# Fitting a helical minibinder to the loops of a streptococcal protein

How can a helix grip a surface made of loops? Loops offer a mixture of greasy side chains, charges and exposed backbone, and a polar group covered by a binder gives up water and needs a new partner. That is the problem at this site on a conserved domain protein from Streptococcus, approached with an 87-residue minibinder.

Target sequence: MLTKISLYKTPTLSKKETVQQLEFSEKSLAVTKGENVRFTVKRRESNSPLEAKISIQPGTGVHGVVYRDEIQVLVFQVGEIEKRLTIPTLYFLGDKSLDFYLNLTVDGQLVDQLQVQVS

Starting binder: SAEEIERILKKAKSAKEALELVIDYLEEKGDAEKMKEIRKRIKELNKKKPGKEYYEELANNLAAYANNGEEEYLDKVNDKIDELLSQ

The predicted pose of the binder on its target:
């Protein structure tokens, strides 16, 4: 049972505030088509374990043309402040740049996004 | 596989050849009946001498079909051919 005071007057640090300290090291990257995207996810606090997920959102480049569906689960251990990750891209024809986005989520909440431009 | 598709697309001398090679790949992987129909339609398309951008789009979408098996990409290929042939 929550008391009236704990419901209205004692806000705890929400998961959104803790999760908003989790981020990609960059907001955008450029890679050559068919090569791997190499990127870093970092957090400010490392006092507890943290689970996050990375999913792919289409841009002008879509599934099967620029990337394949790939979800990566990240588990930060106590004391761990960063992870280095790799996602492959696909080769495609044409002298164009196509993009997609990496979405960083915690408990289903989007906390950061990284744009990947592929050419 | 994505690696095989990449090799095909990189080694092709033209977007038209790339499309033909992806078709060959899919025939070998068991889609021969679907590819036989697509070849017939490509022969008609060739008579219209479309720009390379059209062959690039067709090859990329057929490669996407090869990479993930989603009929949506084969539908996109067929729809684009229909559009070009109706002009």
């Amino acid at each position: 049972m929550l008391t009236k005071i704990s419901l209205y007057k004692t806000p705890t640090l929400s998961k959104k505030e803790t999760v908003q300290q989790l981020e990609f090291s960059e907001k955008s990257l450029a890679v050559t088509k068919g090569e791997n995207v190499r990127f870093t996810v970092k957090r400010r606090e490392s006092n507890s374990p943290l689970e996050a997920k990375i999913s792919i959102q289409p841009g002008t480049g879509v599934h099967g043309v620029v990337y394949r569906d790939e979800i990566q689960v990240l588990v930060f251990q106590v004391g761990e402040i960063e992870k280095r990750l790799t996602i492959p891209t696909l080769y495609f024809l044409g002298d164009k740049s196509l993009d997609f986005y990496l979405n960083l989520t915690v408990d289903g909440q989007l906390v950061d996004q990284l744009q990947v431009q592929v050419s | 596989s994505a690696e095989e598709i990449e090799r095909i697309l990189k080694k092709a001398k033209s977007a038209k050849e790339a499309l033909e090679l992806v078709i060959d790949y899919l025939e070998e992987k068991g889609d021969a009946e679907k590819m036989k129909e697509i070849r017939k339609r490509i022969k008609e398309l060739n008579k219209k001498k479309p720009g390379k951008e059209y062959y690039e789009e067709l090859a990329n979408n057929l490669a996407a079909y090869a990479n993930n098996g989603e009929e949506e990409y084969l539908d996109k290929v067929n729809d684009k051919i229909d559009e070009l042939l109706s002009q």

All structures and changes in binding here come from computation, not measurement. Every mutation is in the binder, and each variant is compared with the best design so far.

## The target loop from Tyr91 to Lys96

Problem: Is Asn60Glu, in helix 4, predicted to improve binding?

Solution: No, it is a regression. Asn60 packs against target Phe92 and Leu93 and hydrogen-bonds to the Leu93 backbone. Glutamate trades these for contact with target Val65 and a salt bridge to Lys96, while binder Glu56 loses Leu93. The new charge pair apparently cannot repay the losses.

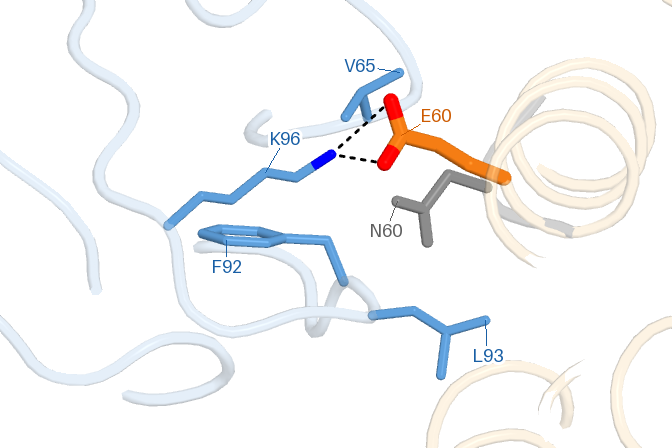
Asn60Glu near target Val65, Phe92, Leu93 and Lys96, with the old side chain gray, the new one orange and target residues blue. Dashes in these pictures mark polar contacts in a single prediction; the description keeps to bonds found in a majority of the models.

Problem: Does predicted binding survive Lys10Trp, in helix 1, intact?

Solution: No, it weakens. Both side chains rest on target Tyr91, and binder Asn67 even gains a hydrogen bond to the backbone of target Gly64. These contacts do not explain the decline.

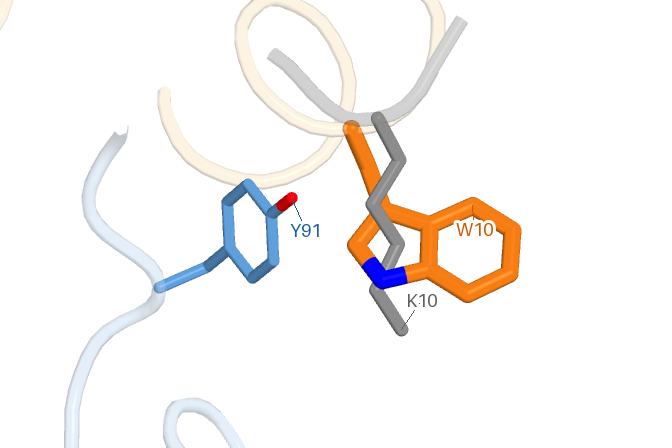
Lys10Trp beside target Tyr91.

Problem: True or false: Glu56Phe, in helix 4, should favor binding.

Solution: False; the prediction is far worse. Glu56 lies against target Leu93, which might seem to invite a hydrophobic replacement. With phenylalanine, however, the binder cannot be placed reliably on the target, so the cause is uncertain.

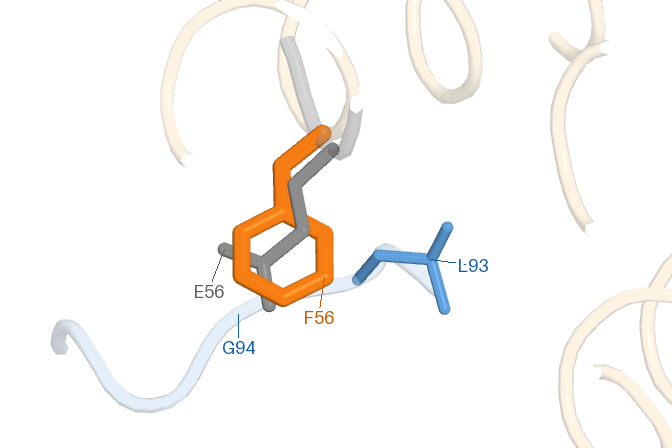
Glu56Phe near target Leu93 and Gly94.

## From target His63 across to Leu93

Problem: Should we expect Asn68Thr, in helix 4, to leave binding intact or change it?

Solution: Change it, for the better. Asn68 touches target His63 and hydrogen-bonds to it; threonine keeps only the packing. Perhaps a compact side chain matters more here than that bond. Thr68 is carried forward.

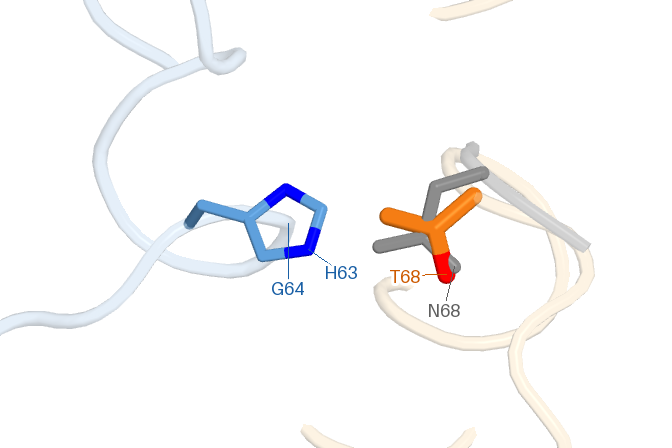
Asn68Thr near target His63 and Gly64.

Problem: Does Leu9Pro, in helix 1, improve modelled binding?

Solution: No, it is a large regression. Leucine spans target Tyr91 and Leu93, whereas proline reaches only Tyr91, and binder Glu6 loses that ring. Proline lacks the backbone NH needed for helical hydrogen bonding, so it probably distorts the helix too.

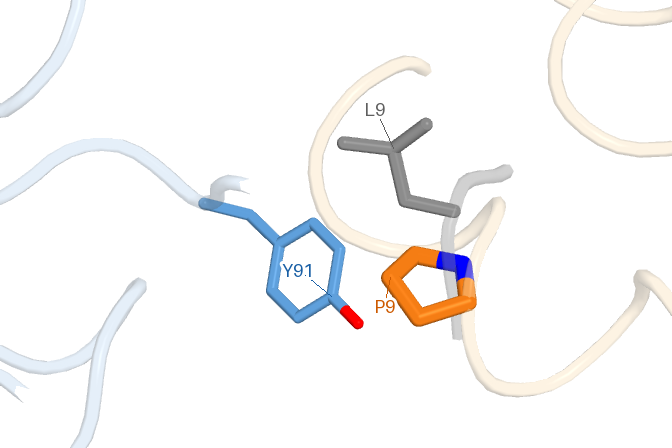
Leu9Pro beside target Tyr91, with the old binder overlaid on the new pose.

Problem: Is binding expected to survive Ala59Asn, in helix 4, intact?

Solution: No, it weakens. Alanine only grazes target Leu93, while asparagine packs against it. The added contact may be unwelcome because it brings a polar amide against hydrocarbon.

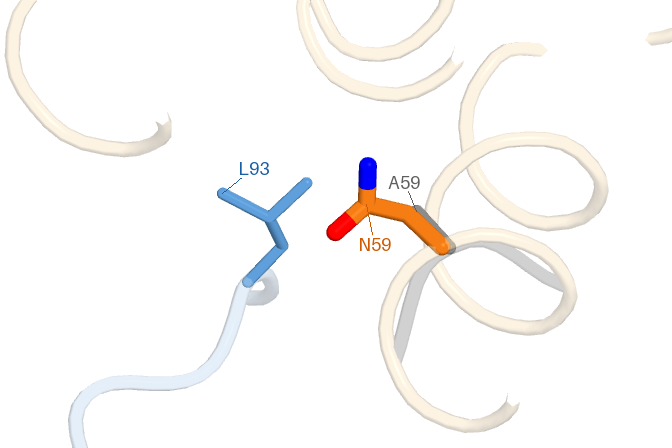
Ala59Asn beside target Leu93.

Problem: True or false: Glu56Pro is predicted to favor binding.

Solution: False; it strongly disfavors it. Glutamate's contact with target Leu93 fades to a light touch, and binder Glu70 loses a hydrogen bond to target His63. Proline may disturb helix 4, although the phenylalanine result suggests that glutamate itself is also hard to replace.

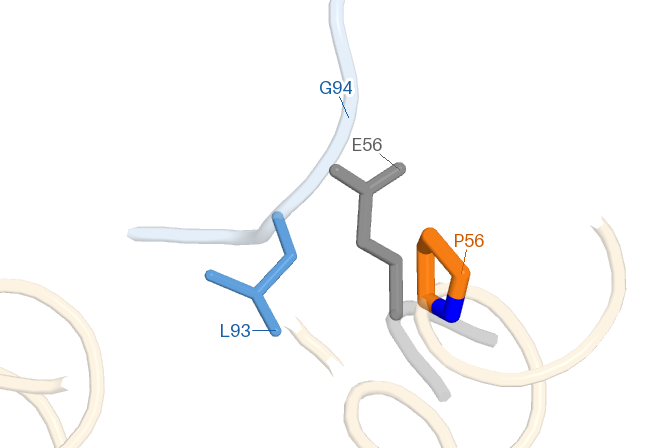
Glu56Pro near target Leu93 and Gly94.

Problem: Should Ala64Leu, in helix 4, leave predicted binding intact or change it?

Solution: Change it, for the worse. Both residues meet target Gly64, but with leucine the binder shifts, and its Thr68 and Glu70 lose target His63. Glycine lets a helix approach closely, and the larger side chain probably forces it aside.

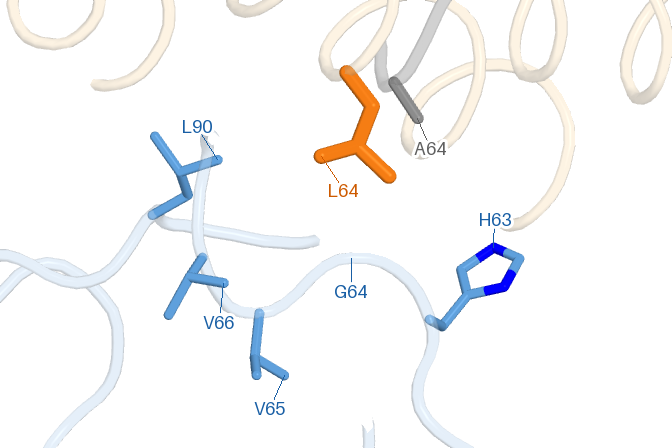
Ala64Leu near target His63, Gly64, Val65, Val66 and Leu90.

## Helix 1 against target Tyr91

Problem: Does Leu9Tyr represent an improvement in computed binding?

Solution: No; it is neither better nor worse. Tyrosine keeps leucine's contacts with target Tyr91 and Leu93 and adds Phe92. The position evidently has room for a ring, but the extra contact brings no clear gain, so Leu9 stays.

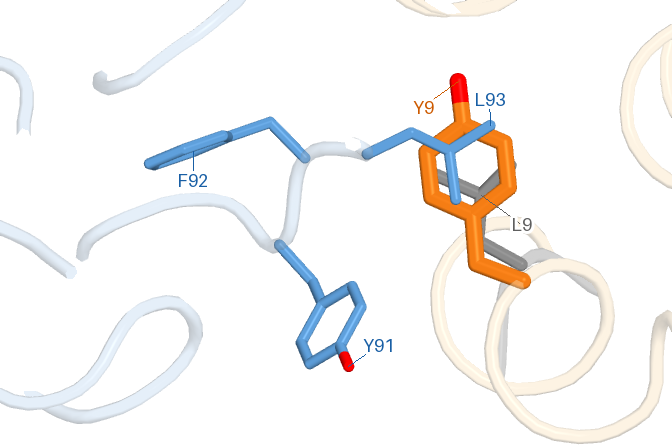
Leu9Tyr near target Tyr91, Phe92 and Leu93.

Problem: Does predicted binding come through Leu9Trp intact?

Solution: No, it weakens. Tryptophan also retains target Tyr91 and Leu93, and adds a hydrogen bond to the Tyr91 backbone, but binder Lys10 loses its contact with Tyr91. The double ring may crowd a space that accommodates leucine or tyrosine.

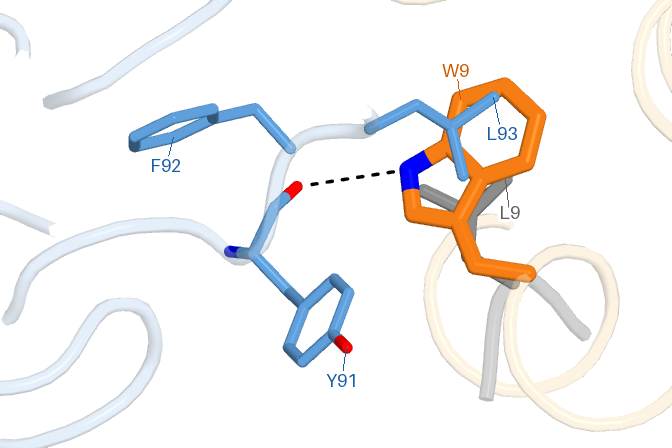
Leu9Trp near target Tyr91, Phe92 and Leu93.

## The center of the interface and its margins

Problem: True or false: Tyr73His, in helix 5, is expected to favor binding.

Solution: True. Histidine preserves tyrosine's hydrogen bond to the backbone of target His63, and binder Ala64 gains contact with target Val65. The smaller side chain may let the surfaces settle together. His73 joins Thr68 in the best design so far.

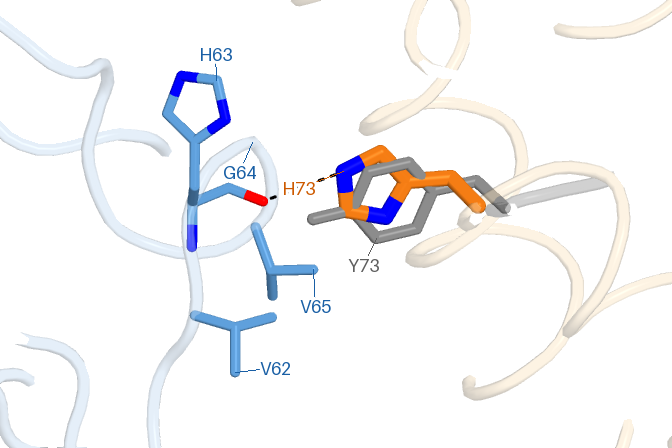
Tyr73His near target Val62, His63, Gly64 and Val65.

Problem: Should we expect Asn60Tyr to preserve binding or change it?

Solution: Change it, much for the worse. Tyrosine reaches target Val65 and Leu98 but gives up Phe92, Leu93 and the backbone hydrogen bond. Binder Leu9 also loses target Leu93, and binder Ala64 loses Val65. As with glutamate, new contacts seem a poor substitute for asparagine's fit.

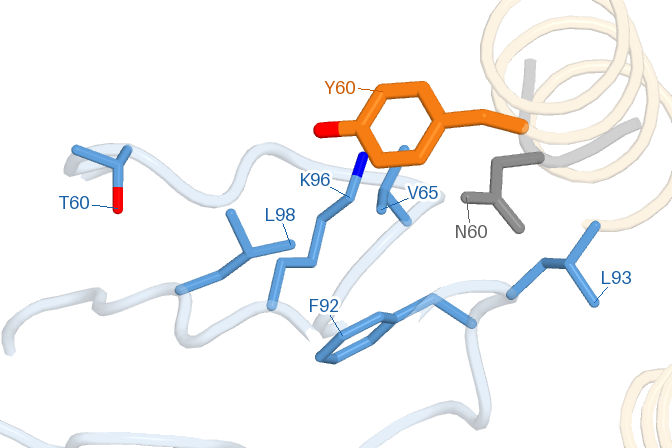
Asn60Tyr among target Thr60, Val65, Phe92, Leu93, Lys96 and Leu98.

Problem: Does Ala2Pro, in helix 1, improve predicted binding?

Solution: No; it is about the same. Alanine brushes target Leu90, while proline packs against Leu90 and Arg68, and binder Asn67 loses a backbone hydrogen bond to that arginine. Proline is usually tolerated at the start of a helix, which may explain the contrast with position 9. Ala2 remains.

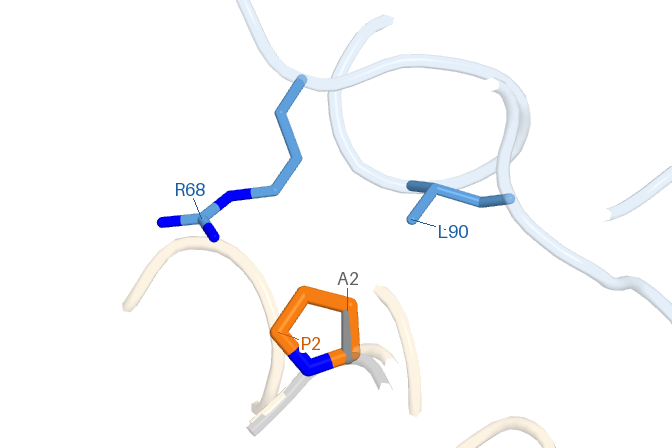
Ala2Pro near target Arg68 and Leu90.

Problem: Does modelled binding survive Leu58Ile, in helix 4?

Solution: Yes, essentially intact. Neither residue makes lasting contact with the target, and swapping these hydrophobic isomers presumably leaves the binding face alone. Leu58 is retained.

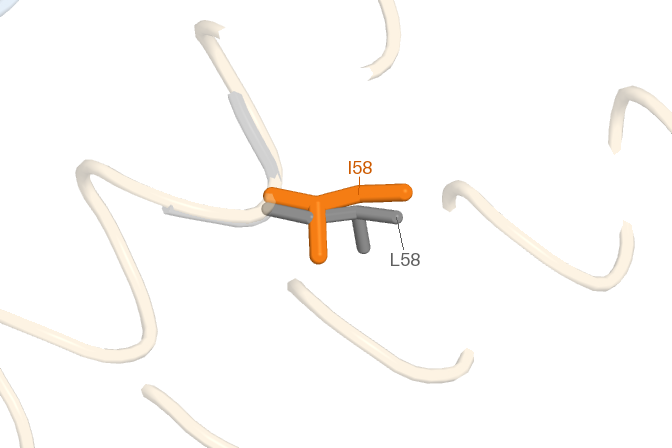
Leu58Ile, with no target residue near enough to draw.

Problem: True or false: Asn60Phe should favor binding.

Solution: False; predicted binding is far worse. Phenylalanine keeps target Phe92 and reaches Val65 and Lys96, but loses Leu93, and binder Ala64 loses Val65. Its side chain cannot hydrogen-bond to the Leu93 backbone. Glutamate and tyrosine forfeit that same bond, which suggests it anchors this loop.

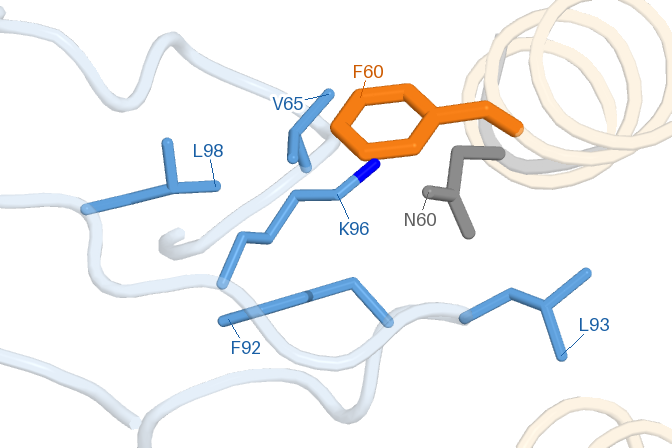
Asn60Phe among target Val65, Phe92, Leu93, Lys96 and Leu98.

Problem: Should we expect Ala59Gly to leave binding intact or change it?

Solution: Leave it intact. Glycine, like alanine, just skims target Leu93, while binder Ala18 gains contact with Leu93 and binder Glu56 with target Gly94. Given the asparagine result, staying small seems to be what counts. Ala59 is kept.

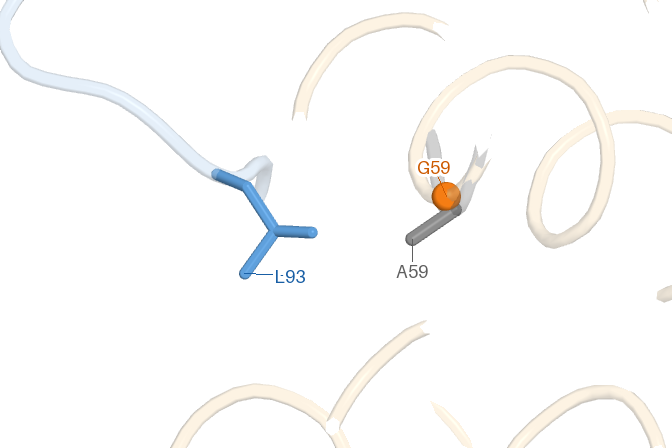
Ala59Gly beside target Leu93.

## Around target His63 and Gly64

Problem: Is Ala63Gln, in helix 4, a predicted improvement?

Solution: No, a regression. Alanine sits lightly by target Gly64. Glutamine reaches over to hydrogen-bond with the backbone of target Tyr91, but binder Ala64 loses target Val65. Making room for the longer side chain may cost more than the bond returns.

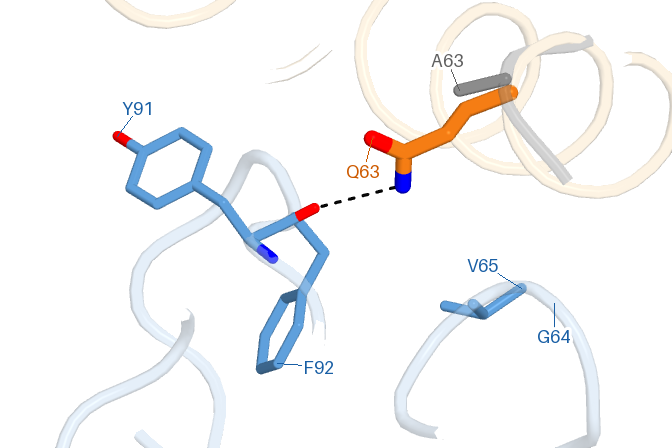
Ala63Gln near target Gly64, Val65, Tyr91 and Phe92.

Problem: Is binding predicted to survive His73Ile intact?

Solution: Yes, with little change. Isoleucine loses the hydrogen bond to the backbone of target His63 and hardly meets that residue. The bond therefore looks dispensable, and histidine's earlier gain may have come from removing tyrosine's bulk. His73 stays.

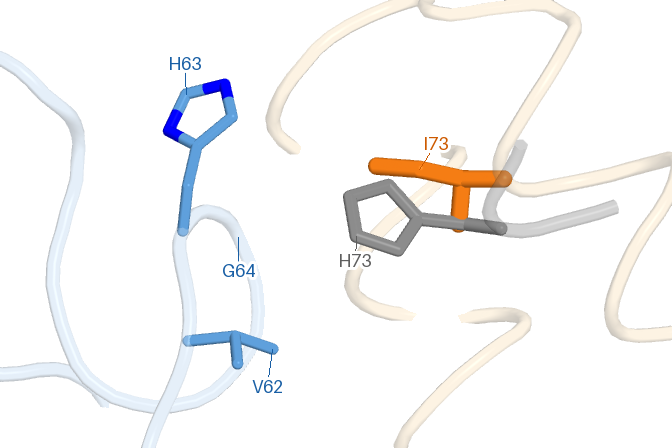
His73Ile near target Val62, His63 and Gly64.

Problem: True or false: Thr68Lys is expected to favor binding.

Solution: False; it strongly disfavors it. Lysine keeps the packing on target His63 and adds a hydrogen bond, but binder Asn67 loses its bond to the backbone of target Gly64, and binder Glu70 its bond to His63. The long side chain probably disrupts its neighbors. Asparagine and lysine both bond to His63, yet threonine outdoes them.

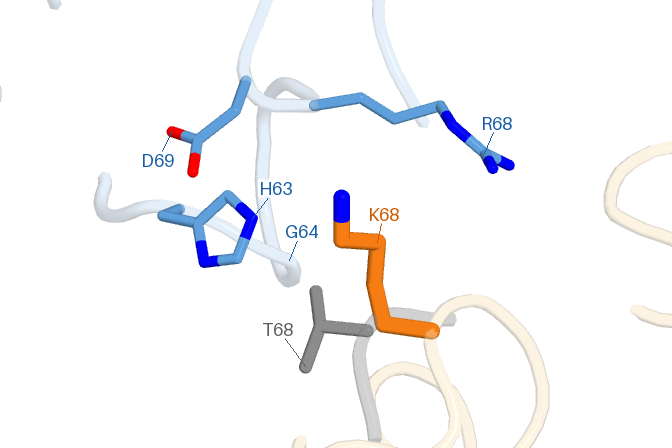
Thr68Lys near target His63, Gly64, Arg68 and Asp69.

## What this target wants

The best design overall carries Asn68Thr and Tyr73His. It is predicted to bind far better than the starting design, with a confidently modelled interface.

Final binder: SAEEIERILKKAKSAKEALELVIDYLEEKGDAEKMKEIRKRIKELNKKKPGKEYYEELANNLAAYANTGEEEHLDKVNDKIDELLSQ

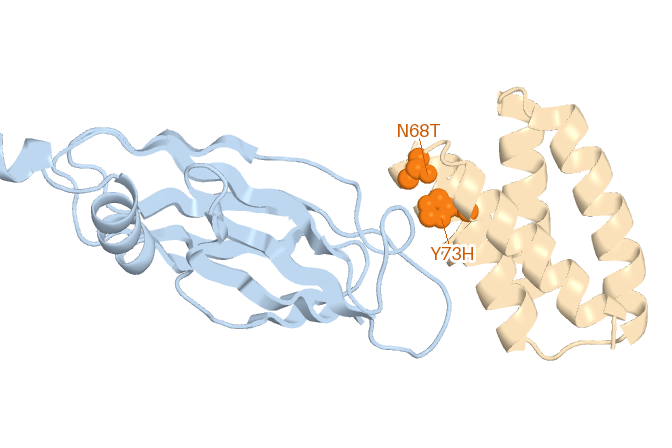
The final complex, with the target pale blue, the binder pale orange and side chains that differ from the start as orange spheres.

At the target's Tyr91–Leu93 stretch, the predictions favor binder Asn60, whose short amide side chain packs against the loop and bonds to its backbone. They also favor leucine or tyrosine at binder position 9, with Glu6 and Lys10 on target Tyr91 and Glu56 on target Leu93.

Where helix 4 passes the loops, the predictions favor small binder residues: alanine or glycine at 59, alanine at 63 and 64, and threonine at 68. This appears to leave room for binder Asn67 to bond to target Gly64 and Arg68, and binder Glu70 to target His63, although Glu70 lies near the like charge of target Asp69. At binder position 73, histidine is preferred to tyrosine, and isoleucine does about as well.

The predictions argue against proline within the contacting helices at 9 or 56, tryptophan at 9 or 10, aromatic rings at 56 or 60, glutamate at 60, and longer side chains at 59, 63, 64 or 68. Above all, they discourage adding a hydrogen bond or salt bridge at the expense of the existing fit.